Q: What surface of the target does this binder cover?

A: A mostly helical patch on a CMP/dCMP-type deaminase domain-containing protein from an unclassified Pseudomonas. A tryptophan and a valine lie there among acidic and basic side chains.

Q: Here is the target: MEKDEIFSLLAMTMVERDWQTGVNGRGHNIGSILVDNSNKPVFWARNTIRKDDDATQHGEVRLMQGFLKCPGVGKHVKGYSVYTTLEPCAMCAGMLAMTQVDRVIYLQRDPAYGGIGERLKSSKYPRTYEEDTPNQLTQKNKLDHAFEVFQKENDSITDFLLTDEAHWIFVSAGRALAKYQISHPENEKILNSARAYLAKITKKEHDEQAMEVCQTFNDSRAN

And here is the starting design, an 84-residue minibinder: NFGKNGPLVRLRVSRAAIRELLRTVPRGTPSYRALREALRVVRRALASTDPEDRVESLRRLRTLLYVLTDDEMDAFFAAARRAA

Computed backbone of the complex, before any changes:
Amino acid sequence: MEKDEIFSLLAMTMVERDWQTGVNGRGHNIGSILVDNSNKPVFWARNTIRKDDDATQHGEVRLMQGFLKCPGVGKHVKGYSVYTTLEPCAMCAGMLAMTQVDRVIYLQRDPAYGGIGERLKSSKYPRTYEEDTPNQLTQKNKLDHAFEVFQKENDSITDFLLTDEAHWIFVSAGRALAKYQISHPENEKILNSARAYLAKITKKEHDEQAMEVCQTFNDSRAN
Amino acid sequence: NFGKNGPLVRLRVSRAAIRELLRTVPRGTPSYRALREALRVVRRALASTDPEDRVESLRRLRTLLYVLTDDEMDAFFAAARRAA
């Protein structure tokens, strides 16, 4: 799906713009985007477990904490999609299921902690989500290949995401988003929405985003 | 780089990759100029006995390589893997 490629490139671009080059950074180079039922990006969050000294502060957790913070916005995100650069772990998958998000699109598989969304579906857990991955996206295939080579000597995907090669593939995602060529004319609005979000959100912190979500929500009620 | 290789190994690998690219990237392009500067930076760092110079040179190298196109950067990492 072109939509899933566009929003995956957006998620990678957001991670790249706040790339951490060492173990003393803010957290792992992993991030997530929330997209509403009108295909508009509405929130972005990265992993900050080191900055916050808190193992719960994954991008997916921070995404929902920030977006759902506004009083009256609701407890759930029915019809929404999450785009994440790494397959959710057990903590995040459980939280995502409880928020009733419809779709979770992940870029890389996590061989150590992934597979949870599939287990929720196969066990018929009362709250699940659909999963997908942009298998034809060039940047995904480059990441998968580079990690395959890397893991011959080091199994850690979070260490892989500190390498210069991983960083470069994330850089190329920003270039690909800027020059993305849609094949289906109906996706032009989606592409424009992703590019507009990137321009608007650059350098905004988590609390600034939460404030803007709340203001947008309150404005929509007034009209 | 192969997990936690030290600055010296990373600089030697980068030098080999830069030299390989300089044989194919057209002269007079921004990429060619960036690769020439990157080669000077790496050579100076490898000649230095100060470990801080090596770390700083790796940071500068990263900045210079941002000029490369996607195809040129793919070639850089392919060459780096061959040199490792």
């Amino acid at each position: 799906m072109e939509k899933d490629e566009i929003f995956s490139l957006l998620a990678m671009t957001m991670v790249e713009r706040d790339w951490q080059t060492g173990v003393n950074g803010r957290g792992h180079n992993i991030g997530s985007i929330l997209v509403d039922n009108s295909n508009k990006p509405v929130f972005w969050a990265r992993n900050t477990i080191r900055k916050d000294d808190d193992a719960t502060q994954h991008g997916e957790v921070r995404l929902m904490q920030g977006f759902l913070k506004c009083p009256g916005v609701g407890k759930h995100v029915k019809g929404y999609s999450v785009y994440t650069t790494l397959e959710p772990c057990a903590m995040c998958a459980g939280m995502l299921a409880m928020t009733q998000v419809d779709r979770v699109i992940y870029l890389q598989r996590d061989p150590a902690y992934g597979g949870i969304g599939e287990r929720l579906k196969s066990s018929k857990y009362p709250r699940t989500y659909e999963e997908d991955t942009p298998n034809q996206l060039t940047q995904k295939n480059k990441l998968d290949h580079a990690f395959e080579v890397f893991q011959k000597e080091n199994d850690s995907i979070t260490d892989f995401l500190l390498t210069d090669e991983a960083h470069w593939i994330f850089v190329s995602a920003g270039r690909a988003l800027a020059k993305y060529q849609i094949s289906h004319p109906e996706n032009e609005k989606i592409l424009n929405s992703a590019r507009a979000y990137l321009a608007k959100i650059t350098k905004k912190e988590h609390d600034e985003q939460a404030m803007e979500v709340c203001q947008t929500f309150n404005d929509s009620r007034a009209n | 780089n192969f997990g936690k290789n030290g600055p010296l190994v990373r600089l030697r690998v980068s030098r080999a990759a830069i030299r390989e690219l300089l044989r194919t990237v057209p002269r007079g392009t921004p990429s060619y100029r960036a690769l020439r500067e990157a080669l000077r930076v790496v050579r100076r760092a490898l000649a230095s006995t100060d470990p801080e110079d090596r770390v700083e040179s790796l940071r500068r190298l990263r900045t210079l390589l941002y000029v490369l196109t996607d195809d040129e950067m793919d070639a850089f990492f392919a060459a780096a893997r061959r040199a490792a």

How do they meet?

A: The binder's helix 3 places Y66 against target E16 and V171. Helix 4 lays M73 and F77 on target W168, while its D70, D74 and R81 pair with target R175, K142 and E165, respectively. Binder R10 and R62 both pair with target D164. All structures and binding effects here are computed predictions, not experimental findings.

Q: Call the best design so far the baseline. What is the verdict on the binder mutation L65F?

A: Favourable; predicted binding goes up, and this variant becomes the baseline. The leucine in helix 3 only grazes target W168. Phenylalanine brushes both W168 and R175, and binder R62 settles against target T21. The larger ring may fill the space better, though its contacts are light.

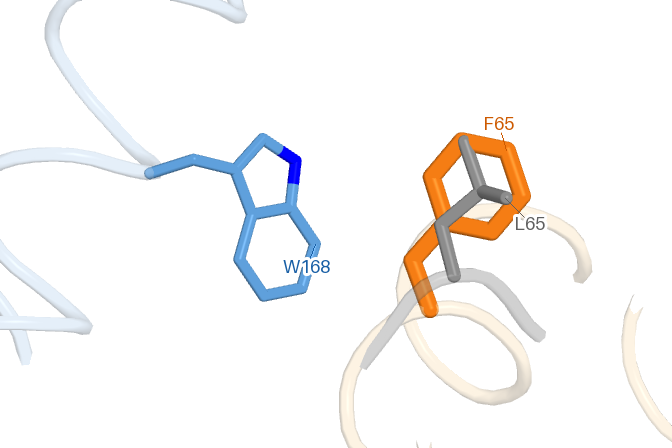
L65F beside target W168, with the old side chain gray, the new one orange and the target blue. Only one of the repeated predictions is pictured each time, with dashes for its possible hydrogen bonds; the discussion ignores those that don't recur across predictions.

Q: How would binding shift with N1F/Y66F/F77Y?

A: It is predicted to weaken greatly, with no reliable bound arrangement. In the baseline, the binder's loop residue N1 hydrogen-bonds to target E153, Y66 does so to E16, and F77 rests on D164, E165 and W168. Any of the three mutations could be responsible.

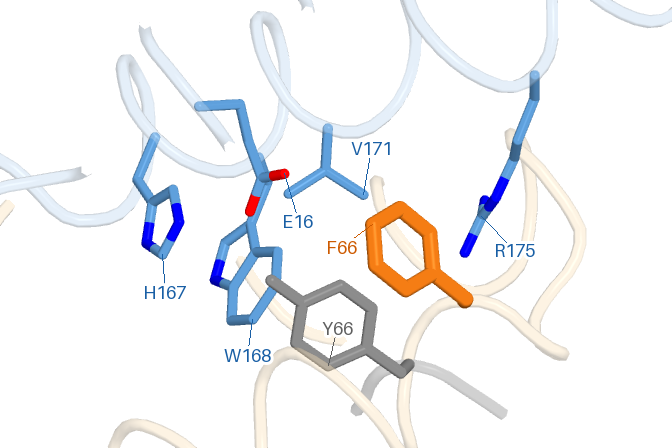
Y66F with target E16, H167, W168, V171 and R175.

Q: Is R10H worth synthesizing for tighter binding?

A: No, it is expected to bind far worse, and its placement is uncertain. R10 in helix 1 forms a salt bridge with target D164. Histidine is shorter and mostly uncharged, so it probably cannot keep that pairing.

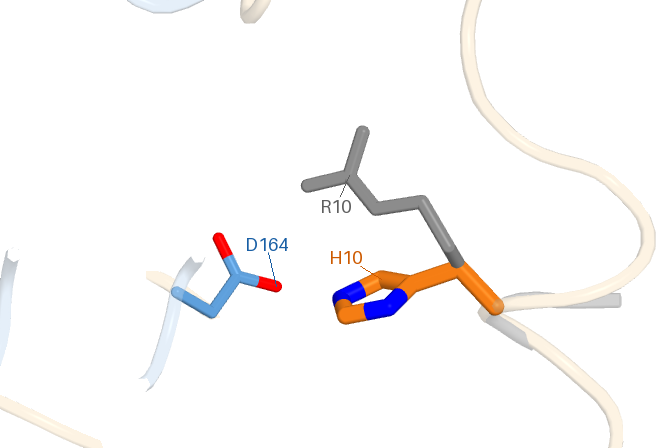
R10H laid onto the earlier design's pose, with target D164.

Q: True or false: D70K is predicted to bind less tightly than the baseline.

A: True, by a wide margin, and no dependable complex emerges. D70 in helix 4 pairs with target R175. Lysine would put a positive charge near that arginine and target K142 and K179, so repulsion is a likely cause.

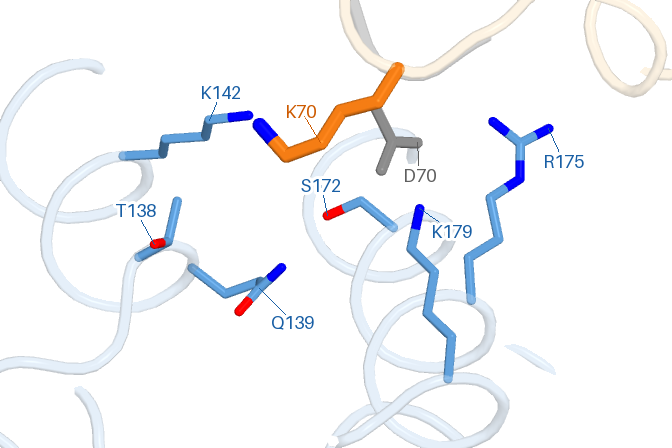
D70K laid onto the earlier design's pose, with target T138, Q139, K142, S172, R175 and K179.

Q: Is R10L/F65L/D74L an improvement or a regression?

A: A large predicted regression, with no settled position on the target. Leucines cannot replace the salt bridges from binder R10 to target D164 and from D74 to K142, and F65L undoes the earlier gain. Their separate costs here are unknown.

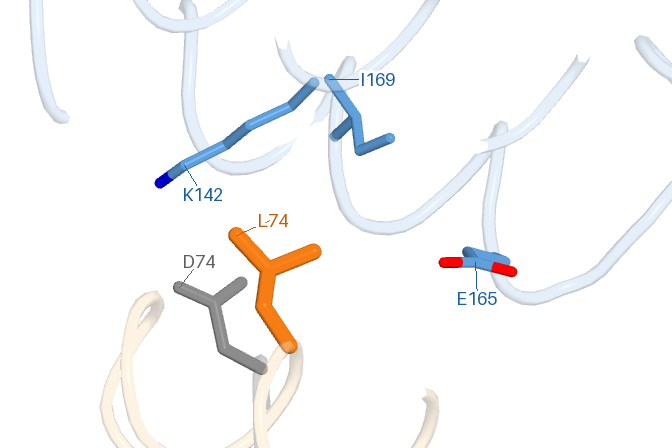
D74L with target K142, E165 and I169.

Q: Does Y66W reduce predicted affinity?

A: Yes, computed affinity decreases. Tryptophan keeps the contact with target V171 and the backbone hydrogen bond to R175, and adds packing on W168. But the hydrogen bond to target E16 goes, and binder R62 leaves target T21. Extra ring surface apparently does not make up for tyrosine's hydroxyl.

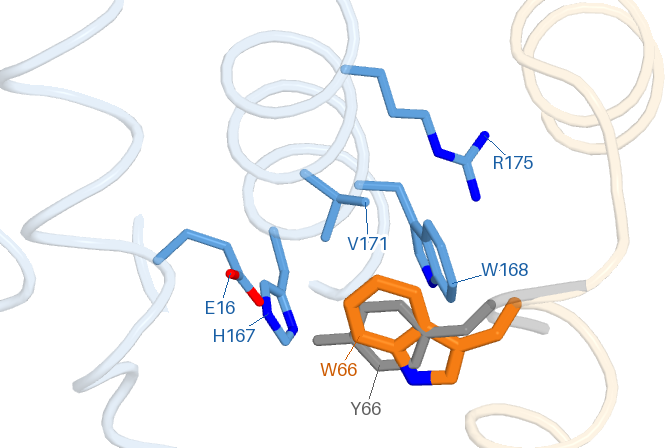
Y66W with target E16, H167, W168, V171 and R175.

Q: What verdict would you give L68F?

A: Very unfavourable; modelled binding drops sharply and the docking becomes unreliable. L68, in the loop between helices 3 and 4, makes a backbone hydrogen bond to target R175. Phenylalanine could in principle do the same, so that contact does not explain the loss.

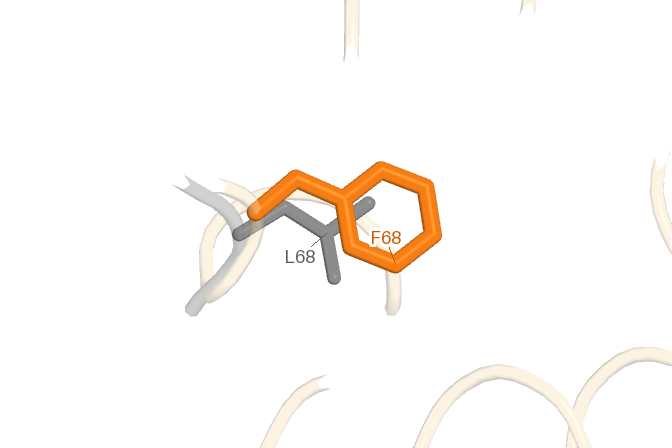
L68F, with no target residue close enough to draw.

Q: How would binding shift if the binder took on F77M?

A: It is expected to weaken. The ring in helix 4 spans target D164, E165 and W168, whereas methionine holds only W168. The binder shifts: its R62 trades target D164 for E16, and its Y66 loses the hydrogen bond to E16. A broad, rigid ring may help fix the orientation.

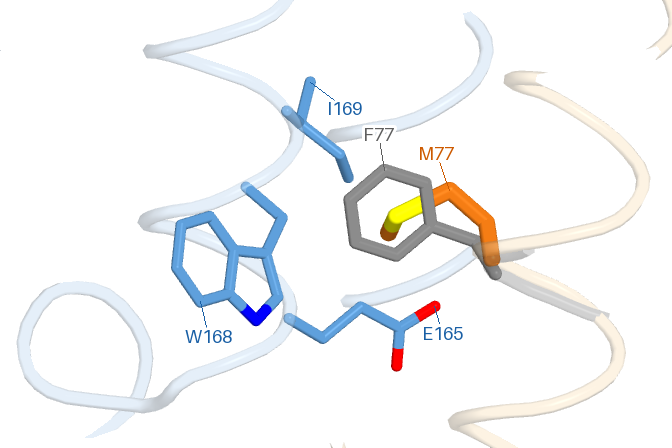
F77M, with the old binder laid onto the new pose, beside target E165, W168 and I169.

Q: Would L58R be worth making?

A: Likely so; predicted binding improves, and the baseline becomes L58R/F65 on the original scaffold, keeping the earlier phenylalanine. Neither side chain at this helix 3 position touches the target steadily, so the effect looks indirect. Binder K4 gains contact with target E153, F65 with H167, and D74 hydrogen-bonds to W168. Meanwhile, binder R62 releases target T21 and D164, and Y66 loses its backbone bond to R175.

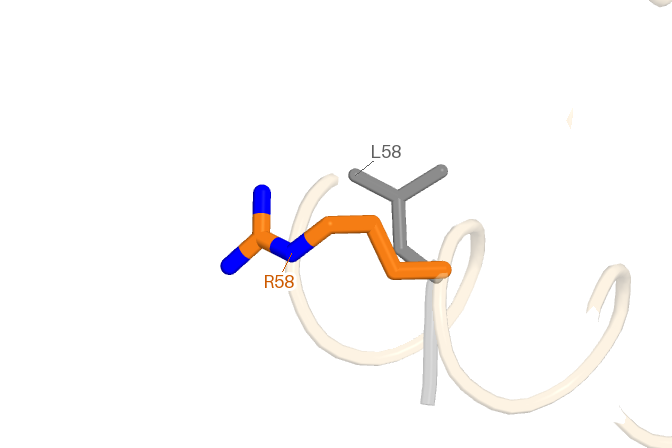
L58R, with no target residue close enough to draw.

Q: True or false: M73E lowers predicted binding.

A: True, and greatly. Methionine in helix 4 lies against target W168. Glutamate instead pairs with target K142 and hydrogen-bonds to S172. The binder moves, its F65 leaves target D164 and H167, and its R62 approaches the like-charged target R17. The new polar bonds seem to come at the expense of the wider fit.

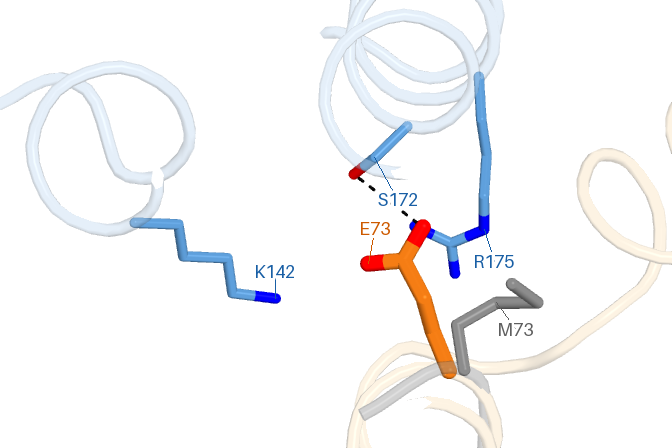
M73E, with the old binder laid onto the new pose, beside target K142, S172 and R175.

Q: Is Y66F alone a step forward or back?

A: A step back in predicted binding. Without the hydroxyl, the hydrogen bond to target E16 disappears. The ring also leaves target V171 and merely skims R175 as the binder shifts. This suggests that the hydroxyl helps hold the ring in place.

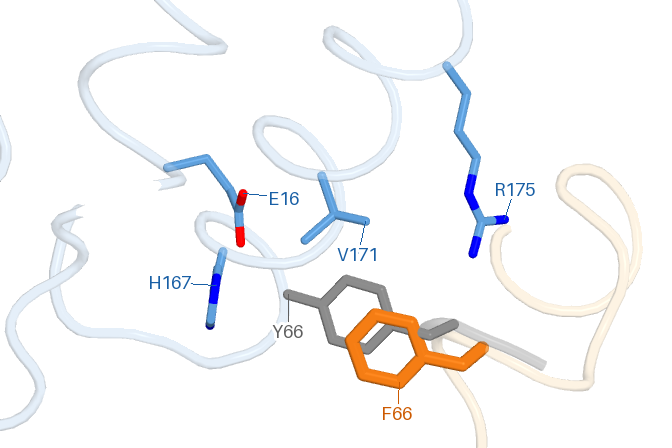
Y66F with target E16, H167, V171 and R175.

Q: Does P7K/V41R/M73G reduce computed affinity?

A: No, it is predicted to increase, and all three mutations join the baseline. Positions 7 and 41, in helices 1 and 2, have no lasting target contact before or after. Glycine at 73 gives up most of the packing on target W168. Binder Y66, however, gains packing on target E16 and a hydrogen bond to H167, and R62 returns to T21. Less bulk may let helix 3 seat better, but no single mutation can take the credit.

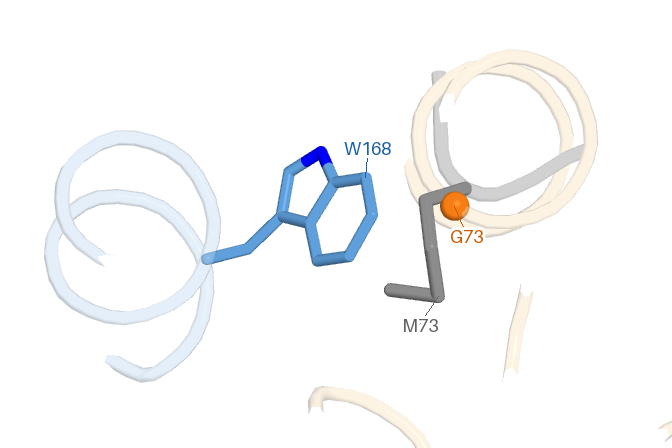
M73G with target W168.

Q: How would you judge T63A?

A: Neutral; predicted binding is about flat, and the baseline keeps T63. Neither threonine nor alanine at this helix 3 site engages the target consistently, which fits the outcome.

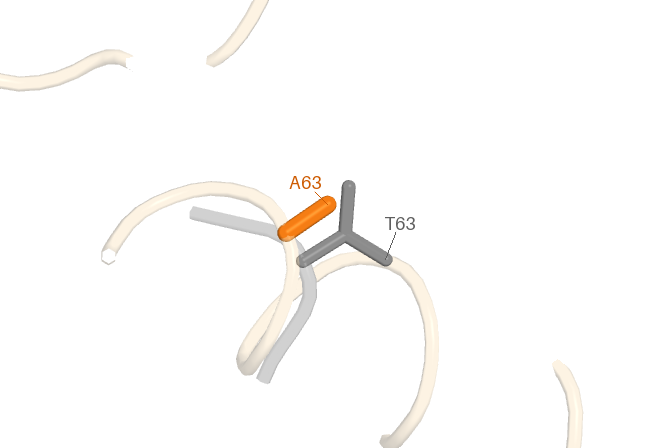
T63A, with no target residue close enough to draw.

Q: What would R15A/R19E/Y66E do to binding?

A: The prediction is a large drop. Positions 15 and 19 in helix 1 make no stable target contact in either form. Glutamate at 66 gives up tyrosine's contacts with target E16, H167 and V171 for just a backbone bond to R175. Binder F65 also loses H167.

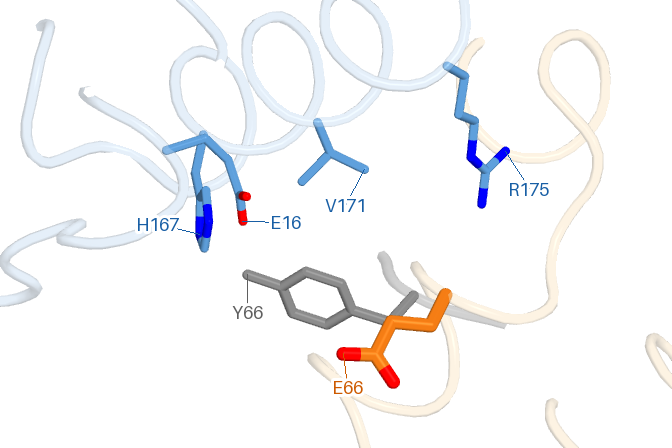
Y66E in the triple variant, with target E16, H167, V171 and R175.

Q: Is Y66E by itself worth synthesizing?

A: No, it too is expected to bind far worse, so this mutation suffices for a large loss. The same tyrosine contacts vanish, and the new carboxylate sits near target E16, where it is probably repelled. Binder F65 also comes away from target H167 and W168.

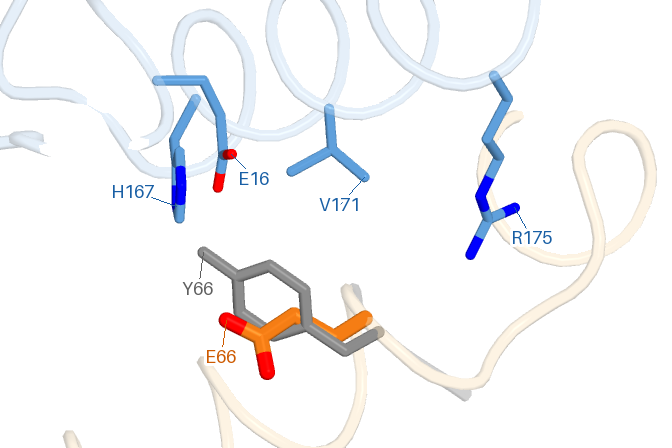
Y66E alone, with target E16, H167, V171 and R175.

Q: True or false: R58Q/R62N/F65Y is modelled to bind less tightly than the baseline.

A: True, predicted binding is weaker. All three sit in helix 3. Q58 and Y65 each gain a hydrogen bond to target D164, but the ring at 65 loses target W168, and N62 gives up T21 for a faint contact with D164. The lost packing may matter, though these mutations cannot be separated here.

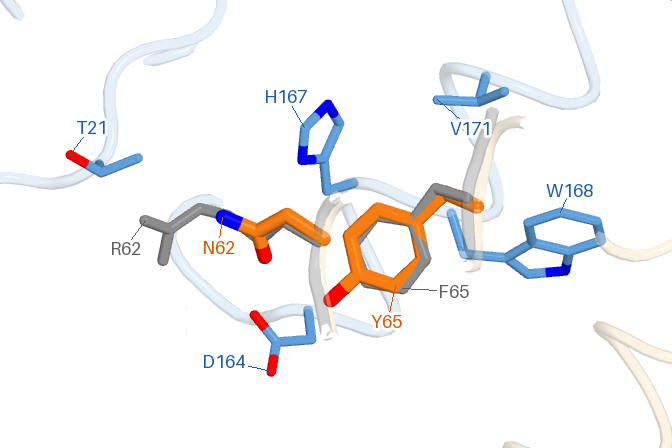
F65Y and R62N with target T21, D164, H167, W168 and V171.

Q: Is R81F an improvement or a regression?

A: A large computed regression. Arginine in helix 4 forms a salt bridge with target E165, while phenylalanine rests against V149 instead. That hydrophobic contact appears to be a poor substitute for the charge pair.

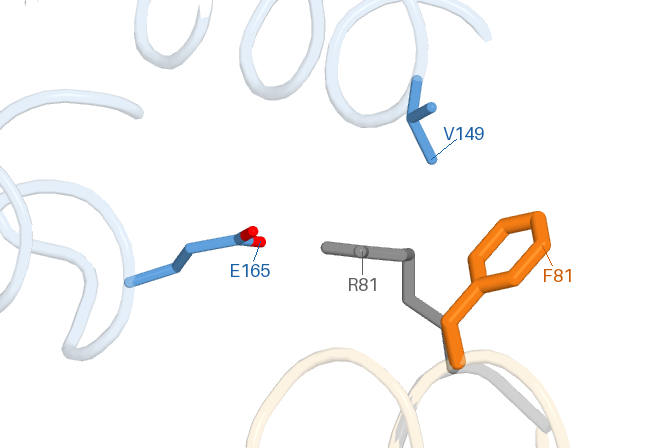
R81F with target V149 and E165.

Q: Does F65Y alone reduce predicted affinity?

A: Yes, modelled affinity falls steeply. Tyrosine keeps phenylalanine's contacts and adds a hydrogen bond to target D164 and packing on V171. Binder L68, though, exchanges its backbone bond to target R175 for contact with W168. That change, or the cost of burying a hydroxyl, might contribute, but the contacts do not clearly explain so large a loss. The milder drop alongside R58Q/R62N suggests that the cost depends on the neighbours.

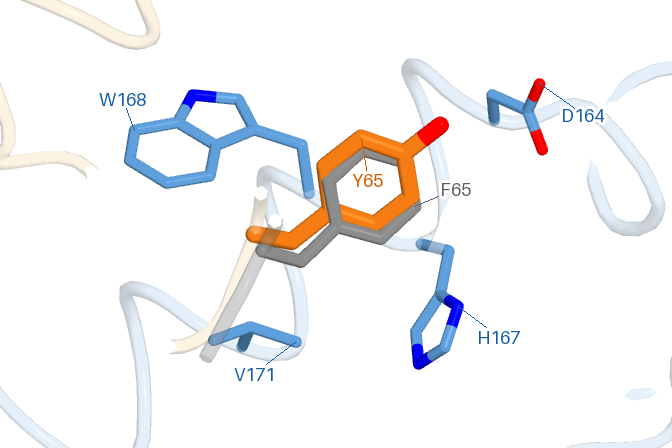
F65Y with target D164, H167, W168 and V171.

Q: Which design comes out best overall?

A: The one carrying P7K/V41R/L58R/L65F/M73G. It is predicted to bind far better than the start, with a confidently modelled interface. Its sequence is: NFGKNGKLVRLRVSRAAIRELLRTVPRGTPSYRALREALRRVRRALASTDPEDRVESRRRLRTLFYVLTDDEGDAFFAAARRAA

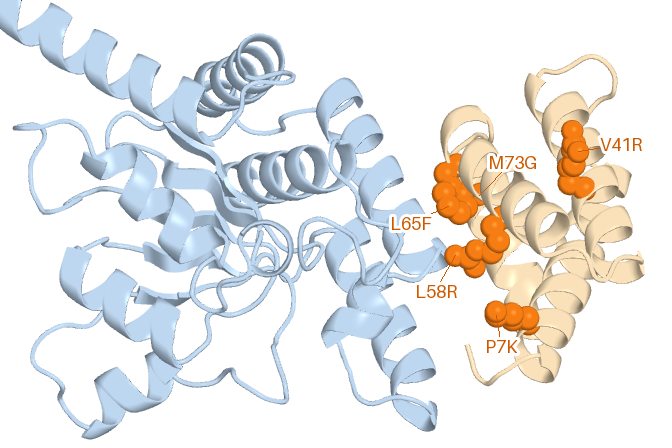
The final complex, with the target pale blue, the binder pale orange and side chains that differ from the start as orange spheres.

Q: What does this target want from a binder?

A: The predictions favour an aromatic centre on helices 3 and 4. Phenylalanine at binder position 65 covers target D164, H167 and W168, and another at 77 covers D164, E165 and W168. Position 66 does best as tyrosine, whose ring meets target V171 while its hydroxyl can bond to E16 and H167.

Around that centre, they favour complementary charges: binder D70 with target R175 and K179, D74 with K142, and R81 with E165. Binder R62 rests on target T21, and the loop at L68 offers a backbone bond to R175. They also favour keeping binder R10, although it is not among the final design's main contacts.

They disfavour reversing or removing those charges, glutamate at 66 or 73, phenylalanine at 68 and methionine at 77. Even swapping phenylalanine and tyrosine is costly at both 65 and 66. Positions without steady target contact still deserve attention, since arginine at 58 improves predicted binding from just such a site.